Target, a putative ribosomal protein L11 methyltransferase from Protochlamydia (possibly one domain of it): MKEFYRLSFQNKLSLEEAWQELEMAGLELAYGEEEDDKVILYLYLNSSEEICSYSWIDTYEKTTLSPIDWEAQWASHGLDFHDGAVHVSFEAYGKEAKSIMLKPGPGFGDLSHPTTHLVLRLMARFINGQSIVDIGSGSGVLSLAAIAMGASFAYGIDIDPAAIEHAVQNAAFNQMDASCHFCLPGDFQFNSLDAPLIVMNMISSEQQVAWESLPILHALPGLRLVSGIRQEEREAYMNQVKSWGWTLKEEIEQDGWLGFCFTSAS

Starting nanobody, numbered sequentially along its chain: QVQLVESGGGLVQPRGSLRLSCAASGFKLRFAITSWYRQAPGKEREMVSTIIGSRDTTNYSDSVKGRFTISRDNAKNTVYLHMNSLKPEDTAVYYCNALLPTRNPWGQGTQVTVSS

Predicted starting complex, target first:
Amino acid sequence: MKEFYRLSFQNKLSLEEAWQELEMAGLELAYGEEEDDKVILYLYLNSSEEICSYSWIDTYEKTTLSPIDWEAQWASHGLDFHDGAVHVSFEAYGKEAKSIMLKPGPGFGDLSHPTTHLVLRLMARFINGQSIVDIGSGSGVLSLAAIAMGASFAYGIDIDPAAIEHAVQNAAFNQMDASCHFCLPGDFQFNSLDAPLIVMNMISSEQQVAWESLPILHALPGLRLVSGIRQEEREAYMNQVKSWGWTLKEEIEQDGWLGFCFTSAS
Amino acid sequence: QVQLVESGGGLVQPRGSLRLSCAASGFKLRFAITSWYRQAPGKEREMVSTIIGSRDTTNYSDSVKGRFTISRDNAKNTVYLHMNSLKPEDTAVYYCNALLPTRNPWGQGTQVTVSS
């Protein structure tokens, strides 16, 4: 677990220069301030050794205060949180499949959101032993749910390395690490998946960016289960999908959000 | 001389969408912890969403999860709150807040009203 550190220095680098140097070194920075050539900066470290080589740092100290307590935030949000994890059951989707457990972390999504429920409903209907590709995998909830619902394998793709690490930990926690693989879009290797089920739960503007980064998946024949679209966006979204050559197979709605199954022809 | 100025509030129908903006001057938002708060009539101010640090770590209150998205544009020194599926319960004055090691500026607020 990373520890929270405060560092300071005076008459050395600017805050911007220090922030850039530490960020380029891969350190996770929280916040900072510069006043009268004094800089104060807070960051997360595995140990002080990660910063002890920077000669421009005047002082650093471990602090007991963090601006974020992910476990407390999850507990306060009314999810089924106990024993250090959020528990997710699939009974509501007509499955007697195993539940999954998700640990708090930076890939946190809203597990109670209508769009998540819509995608899970579609997954419960269309999963039949195939592999799945979960675009925008976050905490891994949809990838793990797919395995619990009978998918043979789950590939999760996310642009955030911290979300990928979180999803890997969740897969291991559920004893599904042999059935899941999480990676960045640039690291995803197309390996001739036999009719994979593509899953995407994100808002329309993010979907567009994701498809542009994954053109092989965008063009791949088969089914896409998609949510994250508001009812008032339906017309514009359907026009976009039509321009991609996809056809509508099923549409469901919950609380003003839409979920779709599209087919891309070959 | 640090300032935060919210904009983008207004009257919107239920299930509608709005984007709030918070422009900062006198400091860079990329170095701050930036939050949206809201205060409905007769209620205490509550946190809505927060964006943190070099990795843009976000979190949301339960009441807005999946409907609201916080984002930051460092080039414009502006934080946004994208609000979707708006409900009458979202009616409030929305405030931008930045946390710095020694300062904690607030904006003046922008009114969001969701009508029937």

The site centres on the target's strand from Ala30 to Glu33, the loop leading into it, and a helix bearing Leu15, Glu16, Trp19 and Glu23. All structures and binding effects here come from computation, not measurement. Each step tests one binder mutation on the incumbent, the best design so far.

Problem: What does Asn104Leu do in CDR3?

Solution: It is predicted to strengthen binding and joins the incumbent. Asparagine has no steady contact, whereas leucine rests against target Ile68 and Gln73, probably burying nonpolar surface. The pose also shifts: framework Gln39 and Pro41 reach target His113, while binder Asn59 leaves target Trp70.

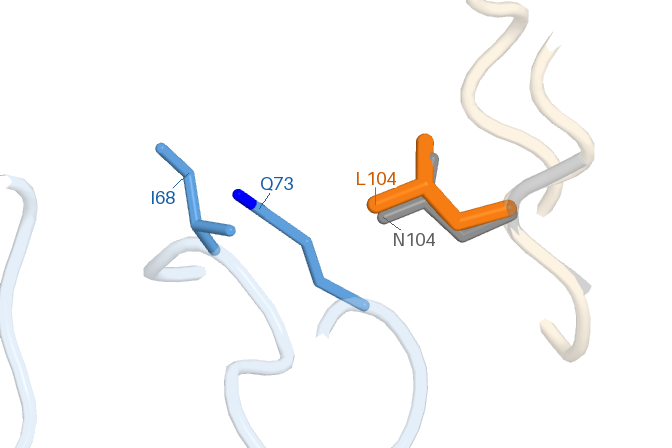
Asn104Leu near target Ile68 and Gln73, old binder overlaid on the new pose, with the old side chain gray, the new orange and target residues blue. Throughout, dashed lines are the polar contacts of just the one model drawn; the discussion ignores those that don't recur across predictions.

Problem: How does Ser54Ile fare in CDR2?

Solution: It is expected to hurt badly. Serine nestles against target Trp19, Glu23 and Leu29, hydrogen bonding to the Leu29 backbone. With isoleucine no reliable pose emerges, perhaps because the branched side chain crowds this spot.

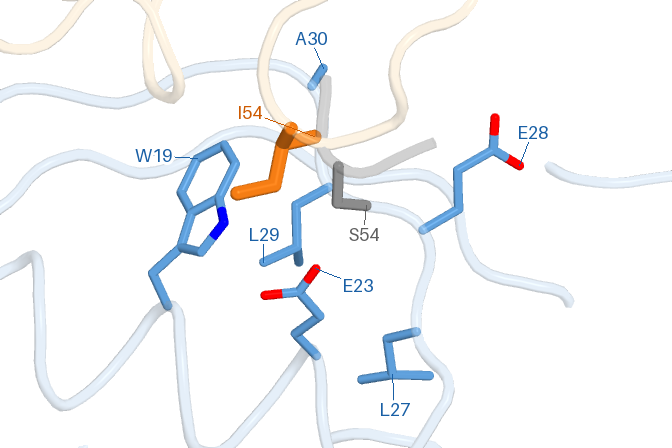
Ser54Ile overlaid on the earlier pose, near target Trp19, Glu23 and Leu29.

Problem: What follows from Phe31Val in CDR1?

Solution: Binding is predicted to weaken greatly. Phenylalanine lies against target Leu15, Glu16 and Trp19, and its backbone pairs with target Gly32. The variant cannot be placed with confidence; valine is probably too short to cover that helix surface.

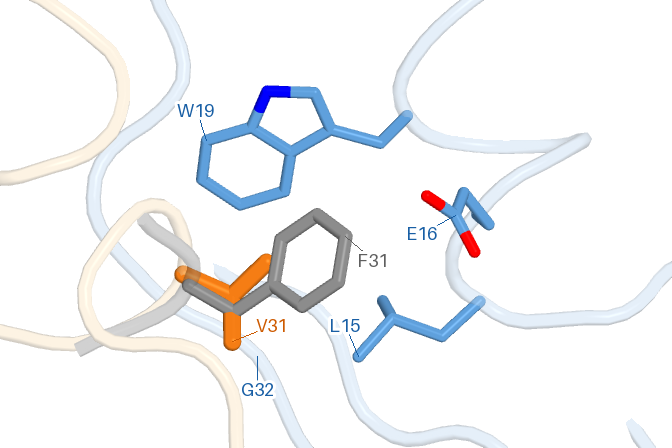
Phe31Val overlaid on the earlier pose, near target Leu15, Glu16 and Trp19.

Problem: What about Ser54Gly in CDR2?

Solution: This is expected to hurt, so serine stays. Glycine makes a backbone hydrogen bond with target Ala30 but gives up serine's packing and its bonds to target Leu29. Together with isoleucine, this suggests the position suits a small polar side chain.

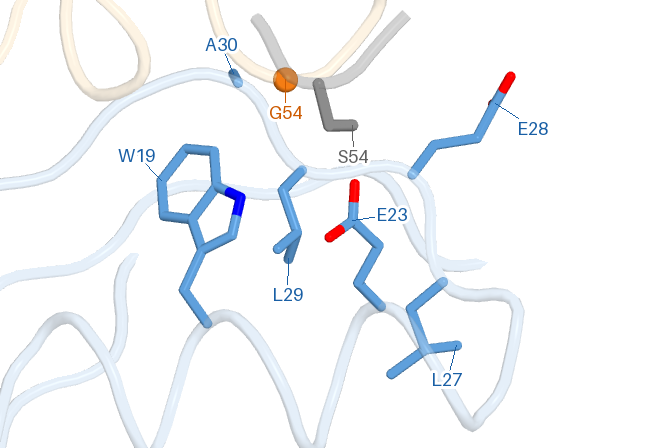
Ser54Gly beside target Trp19, Glu23, Leu29 and Ala30.

Problem: What is the effect of Leu99Arg in CDR3?

Solution: The mutation is expected to help and is carried forward. Leucine only leans on target Tyr31. Arginine keeps that contact and adds hydrogen bonds to the backbone of target Ser66 and Pro67. Its long stem and hydrogen-donating tip seem suited to reaching this loop.

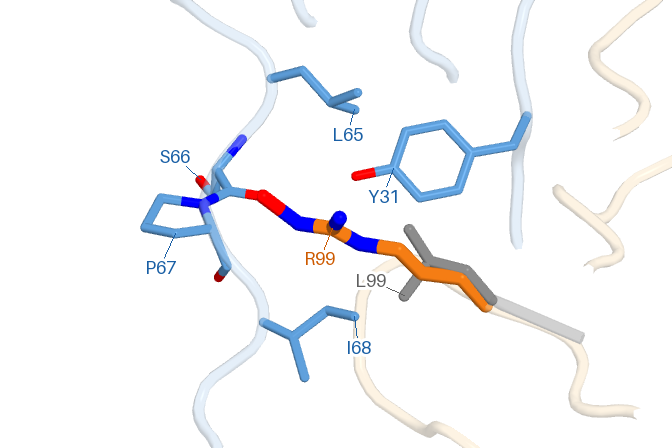
Leu99Arg with target Tyr31, Ser66 and Pro67.

Problem: How does Phe31Glu in CDR1 compare with the incumbent?

Solution: It is predicted to weaken binding sharply. No dependable pose replaces the ring's contacts with target Leu15, Glu16 and Trp19. Glutamate would bring charge to a largely nonpolar patch, and target Glu16 may repel it.

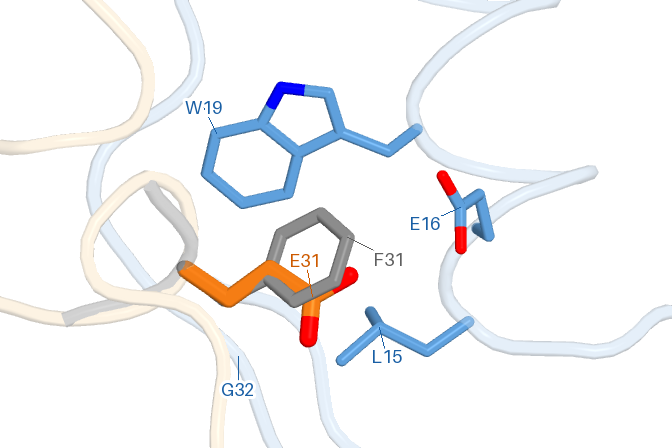
Phe31Glu overlaid on the earlier pose, near target Leu15, Glu16 and Trp19.

Problem: What comes of Thr102Ser in CDR3?

Solution: It is predicted to strengthen binding, giving a new incumbent. Both residues hydrogen bond to target Glu33 through backbone and side chain. Serine keeps the hydroxyl and drops a methyl group, but the unchanged contacts do not explain the gain.

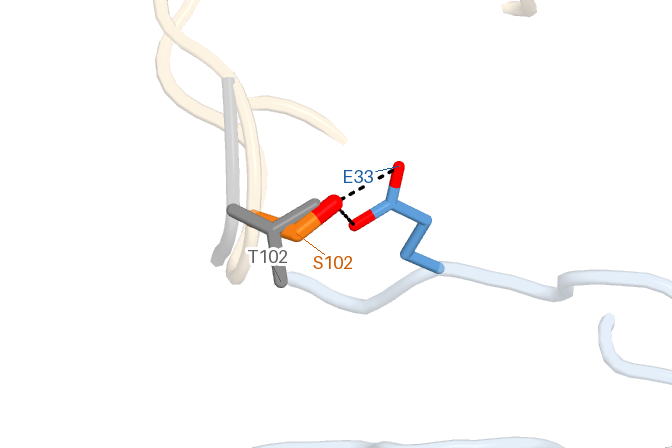
Thr102Ser beside target Glu33.

Problem: What happens with Pro101Tyr in CDR3?

Solution: The change is expected to hurt severely. Proline fits among target Tyr31, Gly32, Glu33, Ile40 and Tyr42, while tyrosine retains only Glu33. The compact ring probably fills a hollow too small for tyrosine, and may also stiffen the loop.

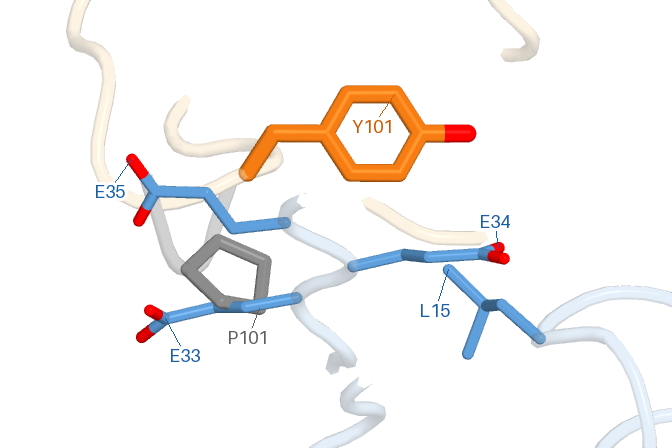
Pro101Tyr near target Leu15, Glu33 and Glu34, old binder overlaid on the new pose.

Problem: How does CDR2 respond to Ser54Tyr?

Solution: Much weaker binding is predicted. Serine's fit against target Trp19, Glu23 and Leu29 gives way to an uncertain pose. Tyrosine has a hydroxyl too, but on a bulky ring, so crowding is a plausible cause, as with isoleucine.

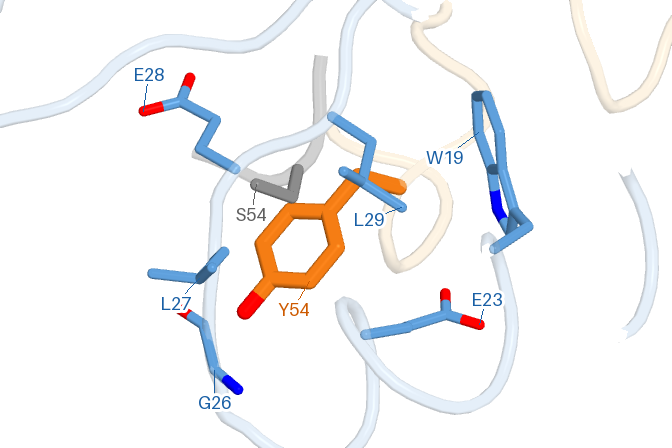
Ser54Tyr among target Trp19, Glu23 and Leu29.

Problem: What does Leu104Pro do in CDR3?

Solution: It is expected to hurt, and leucine remains. Proline, like the original asparagine, makes no lasting contact, so leucine's packing on target Ile68 and Gln73 is lost. Binder Pro101 also leaves target Ile40, and a few new framework contacts apparently fail to compensate.

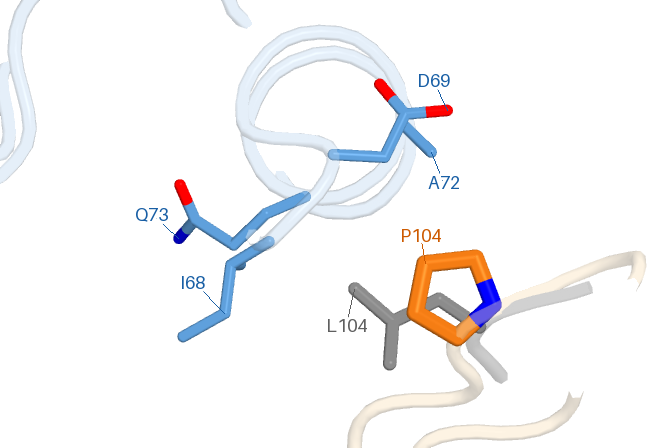
Leu104Pro near target Ile68 and Gln73.

Problem: Where does Ser102Asn in CDR3 lead?

Solution: It is predicted to weaken binding. Asparagine preserves the backbone hydrogen bond to target Glu33 but loses the side-chain one, which a short hydroxyl seems better placed to make. Framework Glu44 and Thr91 also lose contact with target Gly109 and Ile203, respectively.

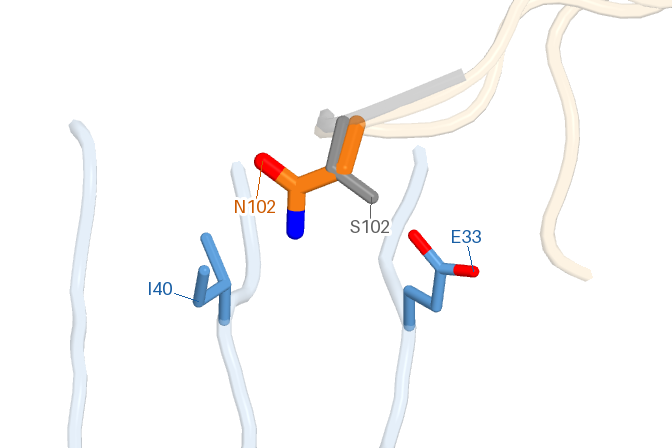
Ser102Asn with target Glu33 and Ile40.

Problem: What is the result of Phe31Arg in CDR1?

Solution: This is expected to hurt greatly. Although arginine could in principle pair with target Glu16, no trustworthy pose appears. Valine, glutamate and arginine all lack phenylalanine's flat ring, which may be what target Leu15 and Trp19 require.

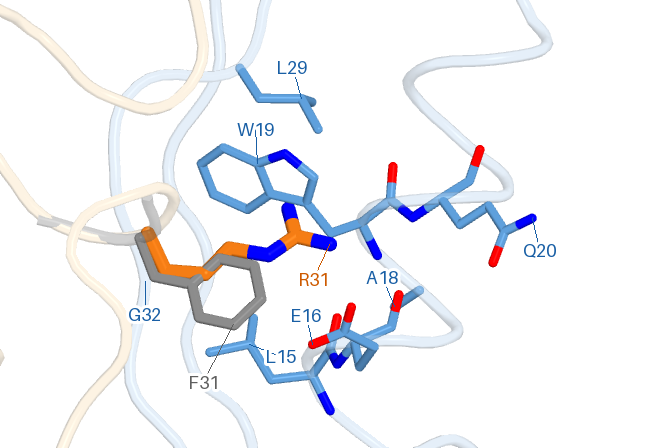
Phe31Arg overlaid on the earlier pose, near target Leu15, Glu16 and Trp19.

Problem: How does Gly53Tyr play out in CDR2?

Solution: Predicted binding weakens. Tyrosine touches target Leu29 but forfeits glycine's backbone bond with target Ala30. Neighbouring binder Ser54 loses its packing on target Trp19 and Glu23 and its backbone pairing with Leu29, suggesting that the added bulk displaces the loop.

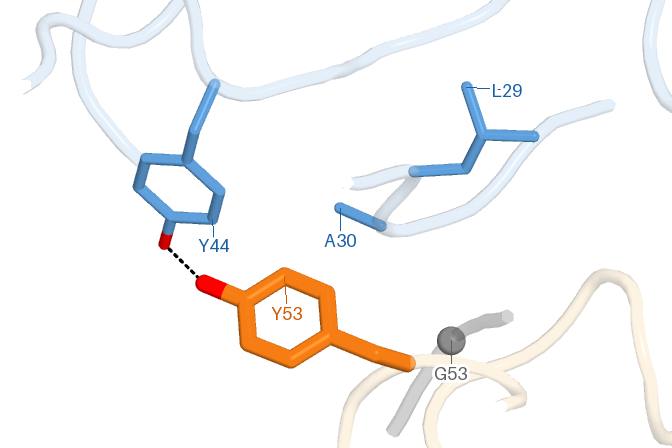
Gly53Tyr beside target Leu29, Ala30 and Tyr44.

Problem: What does Arg99His change in CDR3?

Solution: It is expected to hurt, so arginine is kept. In the incumbent, arginine now lies against target Leu65 and hydrogen bonds to the target Ser66 backbone. Histidine, like the original leucine, touches only target Tyr31 and is probably too short to bond to the loop.

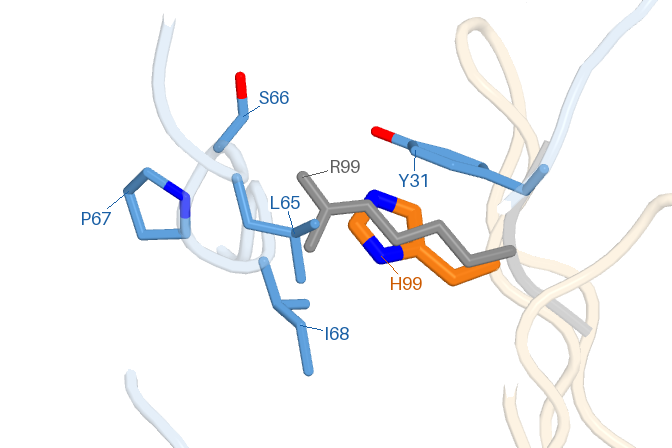
Arg99His with target Tyr31, Leu65 and Ser66.

Problem: How does Leu100Trp fare in CDR3?

Solution: It is predicted to weaken binding markedly. Tryptophan keeps leucine's contact with target Glu33 and adds target Tyr31. However, framework Gln39 loses hydrogen bonds to target Gly109 and Ser112, and framework Arg45 leaves target Phe108. The larger ring may tilt the binder, costing more than it gains.

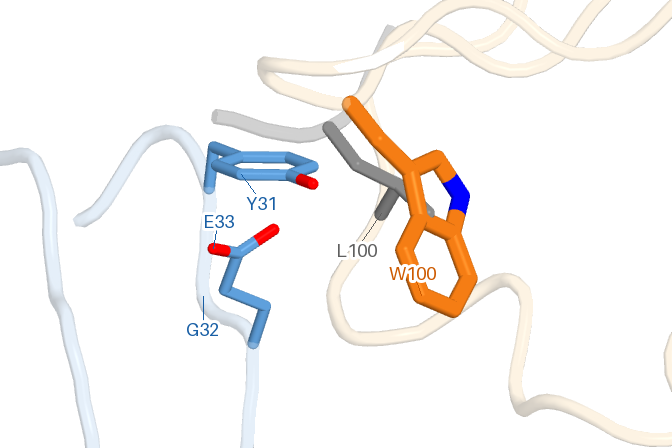
Leu100Trp against target Tyr31, Gly32 and Glu33.

The best design carries Leu99Arg, Thr102Ser and Asn104Leu, and is predicted, with a confident interface, to bind far better than the start: QVQLVESGGGLVQPRGSLRLSCAASGFKLRFAITSWYRQAPGKEREMVSTIIGSRDTTNYSDSVKGRFTISRDNAKNTVYLHMNSLKPEDTAVYYCNARLPSRLPWGQGTQVTVSS

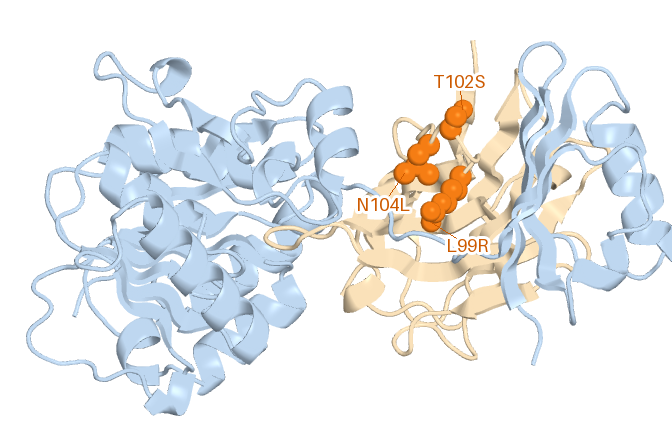
The final complex, target pale blue and binder pale orange, with side chains differing from the start as orange spheres.

Against this target, the predictions favor a binder that pairs its backbone with the target's Leu29 to Gly32 stretch. Binder Phe31 supplies an aromatic ring for the Trp19 helix, Gly53 leaves room for the pairing, and Ser54 adds a small hydroxyl. In CDR3 they favor a long hydrogen-bond donor at 99, leucine over tryptophan at 100, compact proline at 101, serine at 102 for target Glu33, and leucine at 104 for target Ile68.

Binder Lys28, Arg30, Arg55 and Arg103 form salt bridges with target glutamates, and the framework adds a broad contact around target Phe108, His113 and Ile203, though none of these binder positions is mutated here. The predictions argue against extra bulk at binder positions 53, 54, 100 and 101, against small or charged replacements for Phe31, and against giving up the side-chain hydrogen bonds at 54, 99 and 102.